Substitutions in a minibinder against a bacterial EthD family reductase

The surface to be covered on this target, an EthD family reductase from Bacteria, combines one face of a helix, the loop that follows it and the start of the next strand. The helix offers greasy side chains with charged ones at its edges, while the loop offers polar groups and exposed backbone. The binder is an 80-residue minibinder. Structures and binding effects alike are computed here, and however plausible, they remain predictions.

Target sequence: MASLSVVYPRSPGATFDYDYYRTKHMPLVGQRWGDAGLTGGEALLGKFGPDGSQAPYFAIGIIHFDTSDSLRAALDGEHASEVIGDIRNFTDVQPIIQINERFVPEI

Starting binder sequence: SWKHYSPMKAFLRLQGGTPERIKAVLDELVAEGHITEEDAKAVEELARKGRKKGDSPAATVRDLVVLISKFVREQRRRRQ

Co-folded model of the target and the binder:
């Protein structure tokens, strides 16, 4: 089980359109990668640091795939450029992206 | 280093958006046969236009990945 994490760090003057992200971008991800082994996803929308300070990230998107091979095939595939290109429609932030092993504990 | 073209790898490698970074990535893609020299020049021109308009480096990188990926698909069709 593998996941792609996409972190959008806050910086001075940067913007993030939460409505577009939740209503357009994340559905596009599902539409384009739904047949590529995508098993789900979630987004964490930044609110505050634990001390009440400004959240350091606008959002953290997490996209789950059944295998690491299917994740890599999606990133290397025909739809990846469209998904990447759509980022301009909701943010001017440079995202921080990594591939993760997914571990789901029983708790 | 580009045995297979990856739009995500291009996106990550183009971070920073400097002309030198862009040229280095494009030279590698040309050397590996993924795009032509003419394609690479068109991508550099798009980057130059973005800088003249005052686009952020991040916005430019996203546009470059879209264009590069289009050229890669065209090159693949030419070789089929």
């Amino acid at each position: 089980m593998a996941s792609l994490s996409v972190v959008y760090p806050r910086s001075p003057g940067a913007t993030f359109d939460y409505d577009y992200y939740r209503t357009k971008h994340m559905p596009l991800v599902g539409q384009r990668w739904g047949d590529a082994g995508l098993t789900g996803g979630e987004a964490l929308l930044g609110k505050f640091g634990p001390d009440g300070s400004q959240a350091p990230y606008f959002a953290i998107g997490i996209i789950h795939f059944d295998t690491s091979d299917s994740l890599r095939a999606a990133l290397d595939g025909e739809h990846a450029s469209e998904v990447i290109g759509d980022i301009r429609n909701f943010t001017d932030v440079q995202p921080i992206i990594q591939i993760n092993e997914r571990f789901v504990p029983e708790i | 280093s580009w045995k297979h073209y990856s739009p995500m790898k291009a996106f990550l490698r183009l971070q920073g958006g400097t002309p030198e970074r862009i040229k280095a990535v494009l030279d590698e893609l040309v050397a590996e046969g993924h795009i032509t020299e003419e394609d690479a020049k068109a991508v550099e021109e798009l980057a130059r236009k973005g800088r003249k308009k005052g686009d952020s480096p991040a916005a430019t990188v996203r546009d470059l990945v879209v264009l590069i990926s289009k050229f890669v698909r065209e090159q693949r069709r030419r070789r089929q």

On the target, Leu75, Asp76, Ala80, Ser81, Ile84, Ile87 and Arg88 line the helix, Thr91 to Pro95 form the loop, and Ile97 begins the strand. The starting binder meets them with two segments. In the first, Ser6 hydrogen-bonds to Asp76, Pro7 sits over Asp76, Ala80 and Ser81, and Met8 and Phe11 cover the greasy patch around Ile84 and Ile97. In the second, helix 4, Val65 lies against Ser81 and Ile84, while Arg62 and Asp63 reach the Arg88 end. This design is the first incumbent.

Trial 1. The substitution is glutamine in place of Asp63, a helix 4 residue whose negative charge forms a salt bridge with the target's Arg88. Relative to the incumbent, it makes the binder a far poorer predicted binder of the target, so Asp63 stays. The model settles on no trustworthy placement for the variant. Glutamine is polar but uncharged, so it cannot keep the salt bridge; whether that accounts for so large a drop cannot be read from the contacts.

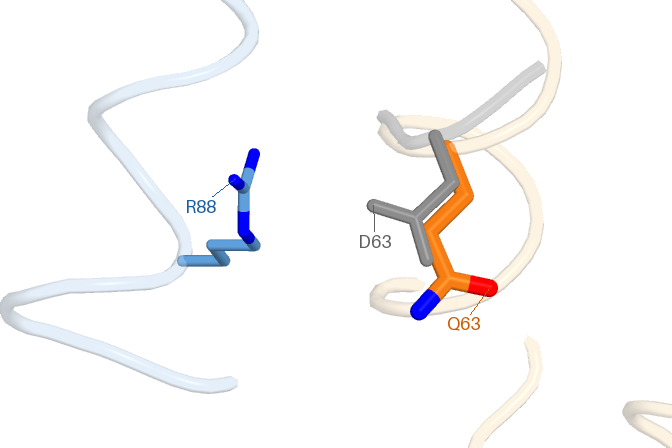
Glutamine in place of the binder's Asp63, with the old side chain in gray, the new one in orange and the target's Arg88 in blue. Each close-up shows one of several predicted models, with close polar atoms joined by dashes; the discussion ignores those that don't recur across predictions.

Trial 2. Phenylalanine replaces Ala58, at the loop end of helix 4, where the small alanine touches only the target's Gln94. Predicted outcome of the substitution: it stabilizes the complex with the target, and the variant becomes the incumbent. Phe58 now lies against Ile87, Asp92, Val93, Gln94 and Pro95. The binder's Arg62 loses its hydrogen bonds to the backbone of Thr91 and Val93 and sits near the like-charged Arg88. The broader contact of a large aromatic ring probably outweighs those losses.

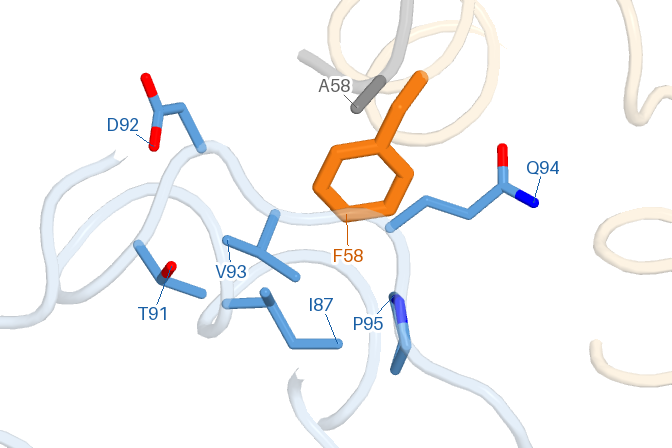
Phenylalanine in place of the binder's Ala58, near the target's Ile87, Thr91, Asp92, Val93, Gln94 and Pro95.

Trial 3. Two substitutions come together: phenylalanine in place of Trp2, a loop residue with no steady contact to the target, and alanine in place of Arg62, which packs against Ile84, Ile87 and Arg88 from helix 4. The pair is worth a look, because it is predicted to improve binding to the target; both changes are carried forward. Phe2 still makes no steady contact, and Ala62 only grazes the helix. Around the target's Arg88, however, the binder's Asp55 gains a salt bridge, and Ala59 and Asp63 now pack against it. Removing a positive charge beside Arg88 may help, but the trial does not separate the two changes.

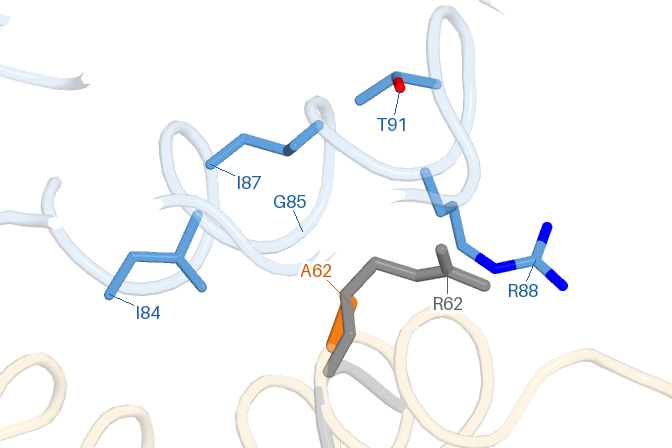
Alanine in place of the binder's Arg62, near the target's Ile84, Gly85, Ile87, Arg88 and Thr91.

Trial 4. Lysine replaces Asp63, reversing the charge of a residue that both packs on the target's Arg88 and forms a salt bridge with it. According to the prediction, the lysine variant binds the target about as well as the incumbent, which is kept. Lys63 still packs on Arg88, but its salt bridge is gone, as are that of Asp55, the packing of Ala59 and the hydrogen bond from Gln15 to Gln94. The contacts do not explain why losing so much costs so little.

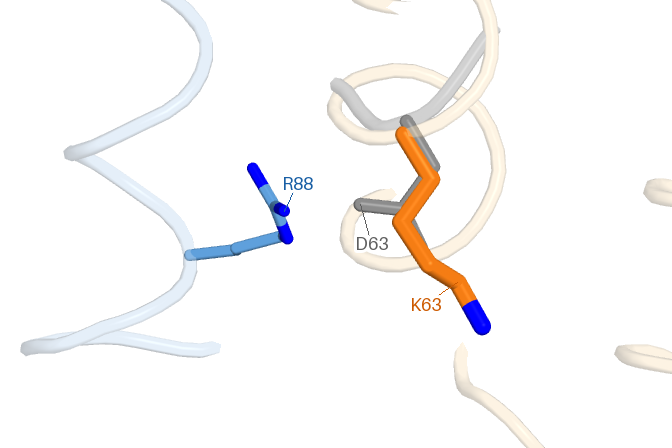
Lysine in place of the binder's Asp63, beside the target's Arg88.

Trial 5. Tyrosine replaces Ser6, the loop residue hydrogen-bonded to the target's Asp76, and methionine replaces Pro7, which opens helix 1 and covers Asp76, Ala80 and Ser81. Relative to the incumbent, the pair makes the binder a far poorer predicted binder, and neither change is kept. No reliable placement emerges. Both new side chains are larger and may crowd this end of the target helix, but nothing here shows which one matters.

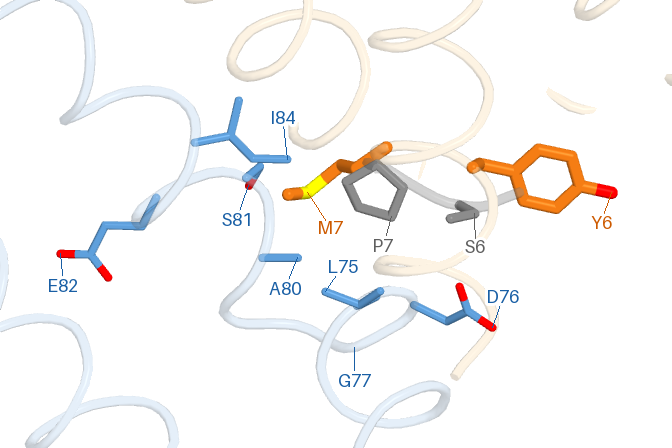
Tyrosine in place of the binder's Ser6 and methionine in place of Pro7, laid onto the earlier design's pose, near the target's Leu75, Asp76, Gly77, Ala80, Ser81, Glu82 and Ile84.

Trial 6. Arginine replaces Ser69, farther along helix 4, where the serine just grazes the target's Ser81. The predicted outcome of the substitution is a strongly destabilized complex with the target, and Ser69 remains. The model offers no dependable pose, so the contacts give no reason. A long, charged side chain is a drastic change for a spot that small serine fills so lightly.

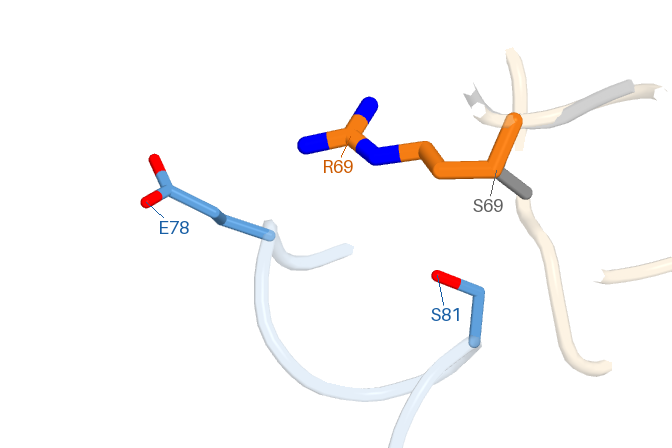
Arginine in place of the binder's Ser69, near the target's Glu78 and Ser81.

Trial 7. Glutamine replaces Phe58, the aromatic residue spread over Ile87 and the loop from Asp92 to Pro95. The substitution is worth a look, because it is predicted to improve binding to the target by a large margin; Gln58 enters the incumbent. It covers less, packing on Asp92 and Val93, but its side chain hydrogen-bonds to the backbone of Thr91. Nearby, Phe11 now reaches Ile87 and Ser56 packs on Asp92, while Gln15 loses its hydrogen bond to Gln94. A polar side chain probably suits this loop better than a bulky greasy one, now that residue 62 is alanine.

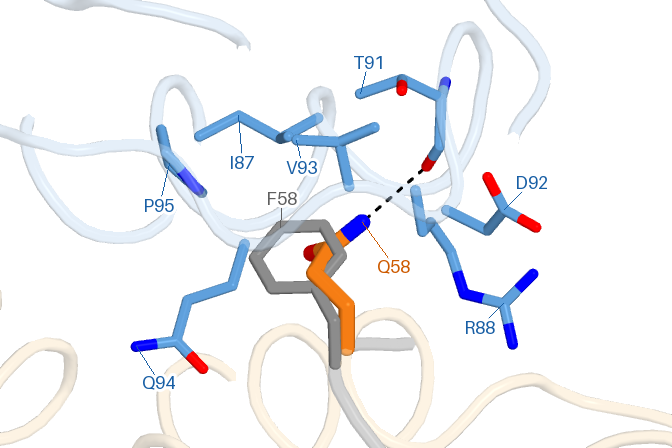
Glutamine in place of the binder's Phe58, near the target's Ile87, Arg88, Thr91, Asp92, Val93, Gln94 and Pro95.

Trial 8. Alanine replaces Gln58, which holds the Thr91 backbone and packs on Asp92 and Val93, and isoleucine replaces Thr60, a helix 4 residue without steady target contact. According to the prediction, the double variant binds the target no differently from the incumbent, which stays in place. Ala58 packs on Asp92 and Gln94, Ile60 still touches nothing steadily, and the backbone of the binder's Gly16 gains a hydrogen bond to Gln94. That new bond may help offset the one lost from residue 58, though the two changes cannot be judged separately.

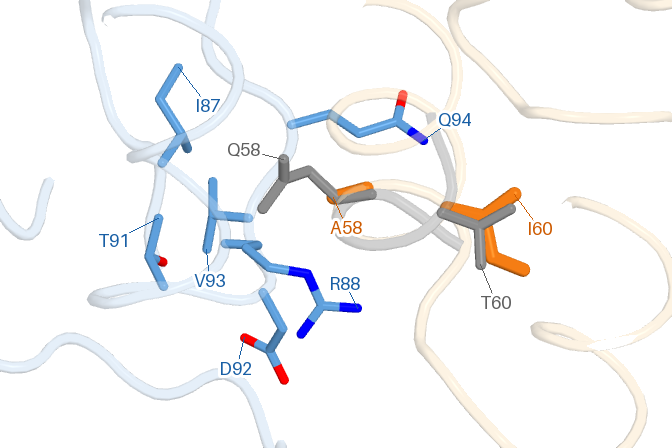
Alanine in place of the binder's Gln58 and isoleucine in place of Thr60, near the target's Ile87, Arg88, Thr91, Asp92, Val93 and Gln94.

Trial 9. Phenylalanine replaces Val65, which sits mid-helix 4 against the target's Ser81 and Ile84. Relative to the incumbent, the substitution makes the binder a far poorer predicted binder of the target, and valine is retained. Phe65 keeps both contacts and adds Gly85, yet Asp55 loses its salt bridge to Arg88, Ser56 its packing on Asp92, and Gln58 its hydrogen bond to Thr91. The larger ring probably takes more room than this spot allows, at the expense of neighboring contacts.

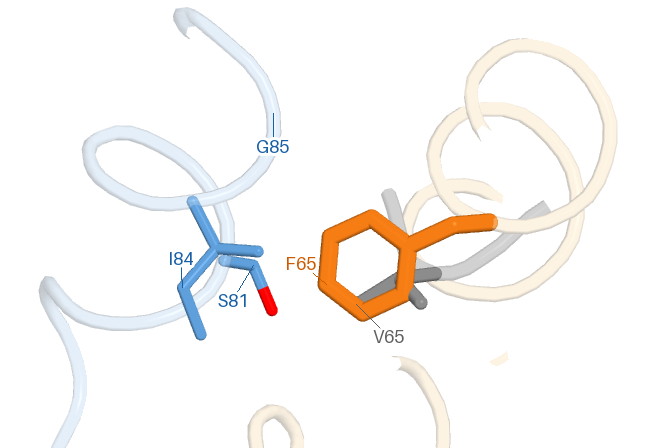
Phenylalanine in place of the binder's Val65, near the target's Ser81, Ile84 and Gly85.

Trial 10. Arginine replaces Pro7, the helix 1 residue resting on Asp76, Ala80 and Ser81. The predicted outcome is again a large one: the substitution strongly destabilizes the complex with the target, and Pro7 stays. Arginine might be expected to attract the negative Asp76, but the model finds no convincing pose in which to check this. Its length and charge may simply suit the small Ala80 and Ser81 poorly.

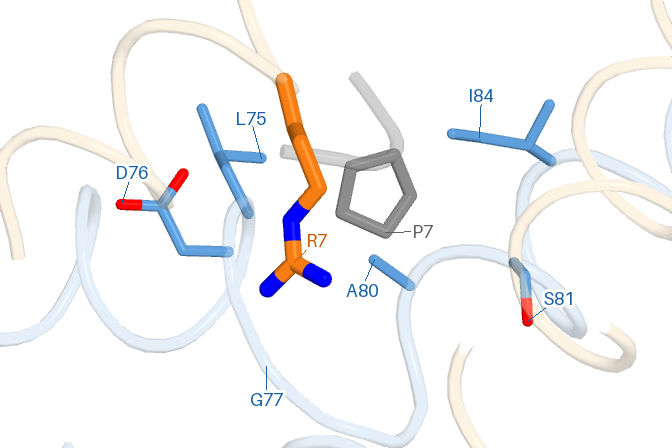
Arginine in place of the binder's Pro7, laid onto the earlier design's pose, near the target's Leu75, Asp76, Gly77, Ala80, Ser81 and Ile84.

Trial 11. Valine replaces Leu12, which packs on the target's Ile97 from helix 1, and leucine replaces Ala62, which only brushes Ile84, Gly85 and Arg88. The pair is worth a look, because it is predicted to impair binding to the target severely; both positions revert. Val12 loses Ile97, while Leu62 gains firm contact with Ile84, Ile87 and Arg88. The contacts of Asp55, Ser56 and Gln58 described in Trial 9 disappear here too. Valine's shorter side chain may explain the lost Ile97 contact, but the overall drop cannot be assigned to either change.

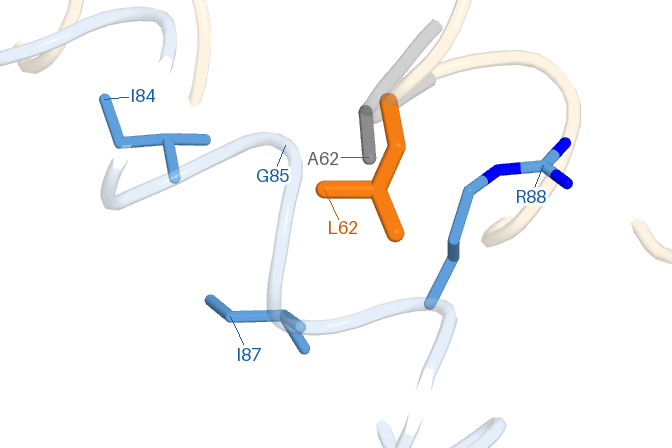
Leucine in place of the binder's Ala62, near the target's Ile84, Gly85, Ile87 and Arg88.

Trial 12. Asparagine replaces Leu12, the same residue against Ile97, this time alone. According to the prediction, the asparagine variant binds the target far worse than the incumbent, so leucine is kept. Asn12 hardly meets Ile97, although Ala62 now packs on Ile84. A polar amide is probably a poor partner for a purely greasy isoleucine.

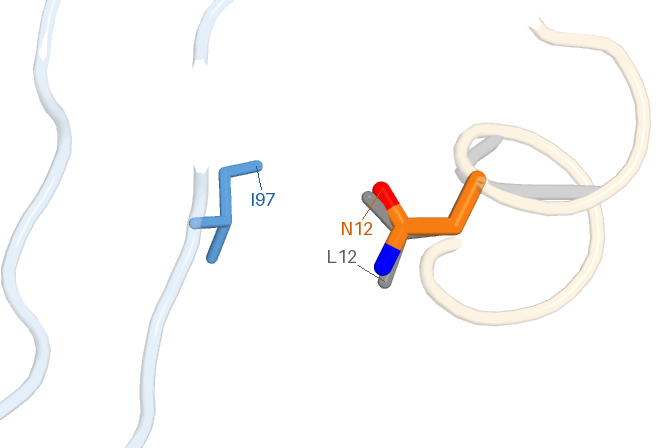
Asparagine in place of the binder's Leu12, beside the target's Ile97.

Trial 13. Methionine replaces Phe11, whose ring touches Ile84, Ile87, Pro95 and Ile97 from helix 1. Relative to the incumbent, the substitution makes the binder a poorer predicted binder of the target, and Phe11 stays. Met11 keeps only Ile84, and Gln58 loses its hydrogen bond to the Thr91 backbone. Methionine is also greasy, so the likely loss is the breadth of contact that the aromatic ring provides.

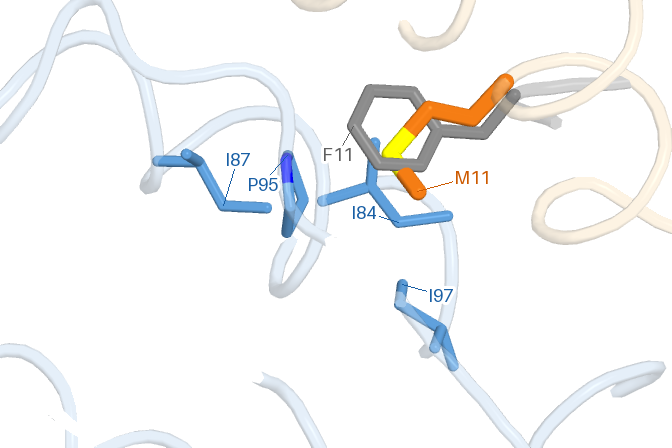
Methionine in place of the binder's Phe11, near the target's Ile84, Ile87, Pro95 and Ile97.

Trial 14. Lysine replaces Ser6, the loop residue that hydrogen-bonds to Asp76. The predicted outcome is a strongly destabilized complex with the target, and serine is retained. Lys6 does form a salt bridge with Asp76, as opposite charges should. But Pro7 no longer packs on Asp76, and the contacts of Asp55 with Arg88 and Ser56 with Asp92 are lost. The new charge pair probably does not repay that disturbance.

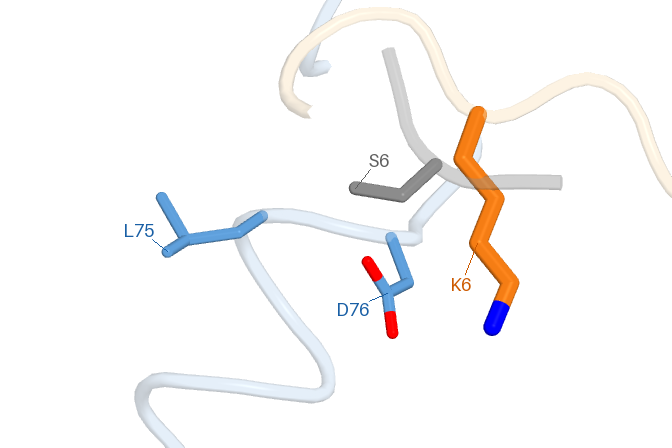
Lysine in place of the binder's Ser6, near the target's Leu75 and Asp76.

Trial 15. Phenylalanine replaces Leu12, the helix 1 residue on Ile97. This substitution is worth a look, because it is predicted to impair binding to the target by a wide margin; Leu12 remains. Phe12 still packs on Ile97, so greasy character alone is not enough. Pro7 loses Asp76, Ser56 loses Asp92, and Gln58 loses its hydrogen bond, which suggests that the ring is too bulky here.

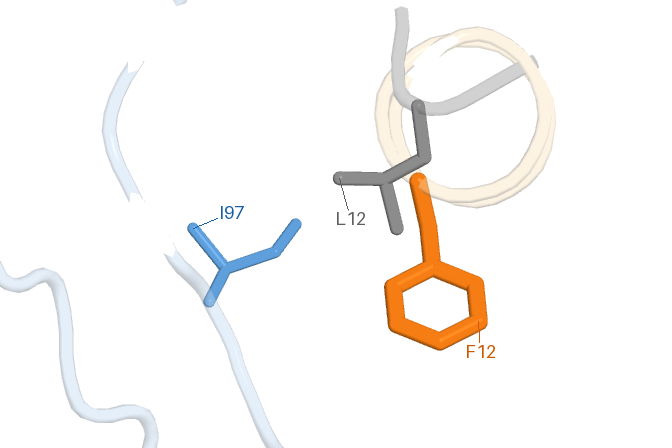
Phenylalanine in place of the binder's Leu12, beside the target's Ile97.

Trial 16. Asparagine replaces Ser56, a loop residue just before helix 4 that packs on Asp92. According to the prediction, the asparagine variant binds the target worse than the incumbent, and serine stays. Asn56 keeps the packing and adds a hydrogen bond to the Asp92 backbone, while Asp55 loses its salt bridge with Arg88. That loss may contribute, but Trial 4 shows the same one at no predicted cost, so the result is only partly explained.

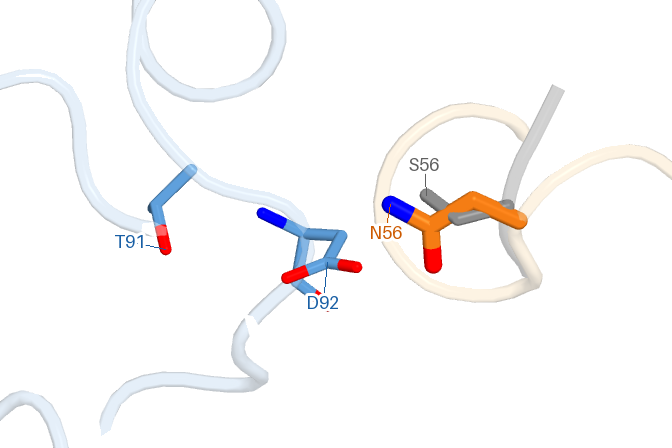
Asparagine in place of the binder's Ser56, near the target's Thr91 and Asp92.

The best design overall is therefore the one from Trial 7. It differs from the start by Phe2, Gln58 and Ala62, and is predicted to bind far better.

Final binder sequence: SFKHYSPMKAFLRLQGGTPERIKAVLDELVAEGHITEEDAKAVEELARKGRKKGDSPQATVADLVVLISKFVREQRRRRQ

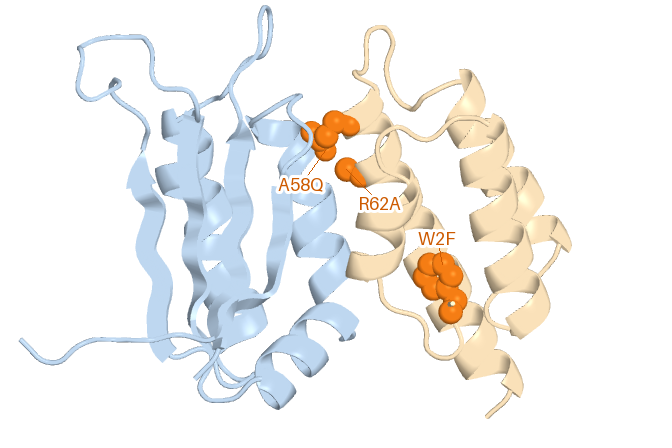
The whole final complex, with the target in pale blue, the binder in pale orange, and the side chains that differ from the start as orange spheres.

What this target wants, as far as the predictions go, is a snug greasy core with small or polar residues around it. In helix 1, they favor a broad aromatic at 11 over Ile84, Ile87, Pro95 and Ile97, and leucine at 12 against Ile97, where polar asparagine and bulky phenylalanine both fare badly. Beside Asp76, they favor keeping Ser6 and Pro7: every replacement tried there scores far worse, even a lysine that gains a salt bridge. In helix 4, they favor compact valine at 65 and serine at 69, and serine at 56 in the loop before it.

Other positions call for more caution. At 58, phenylalanine improves on alanine while Arg62 is present, but falls far behind glutamine once residue 62 is alanine; alanine then matches glutamine, though only alongside Ile60. Alanine at 62 arrives with another change, and leucine there is tested only alongside Val12, so its own value is unsettled. Near Arg88, negative Asp55 and Asp63 make sensible partners, yet lysine at 63 costs nothing while glutamine, tried in the starting design, costs a great deal. Charge matching is thus a reasonable guide there, not a rule. The broader advice is to avoid added bulk or charge where the fit is already close, and to check what a new contact does to its neighbors.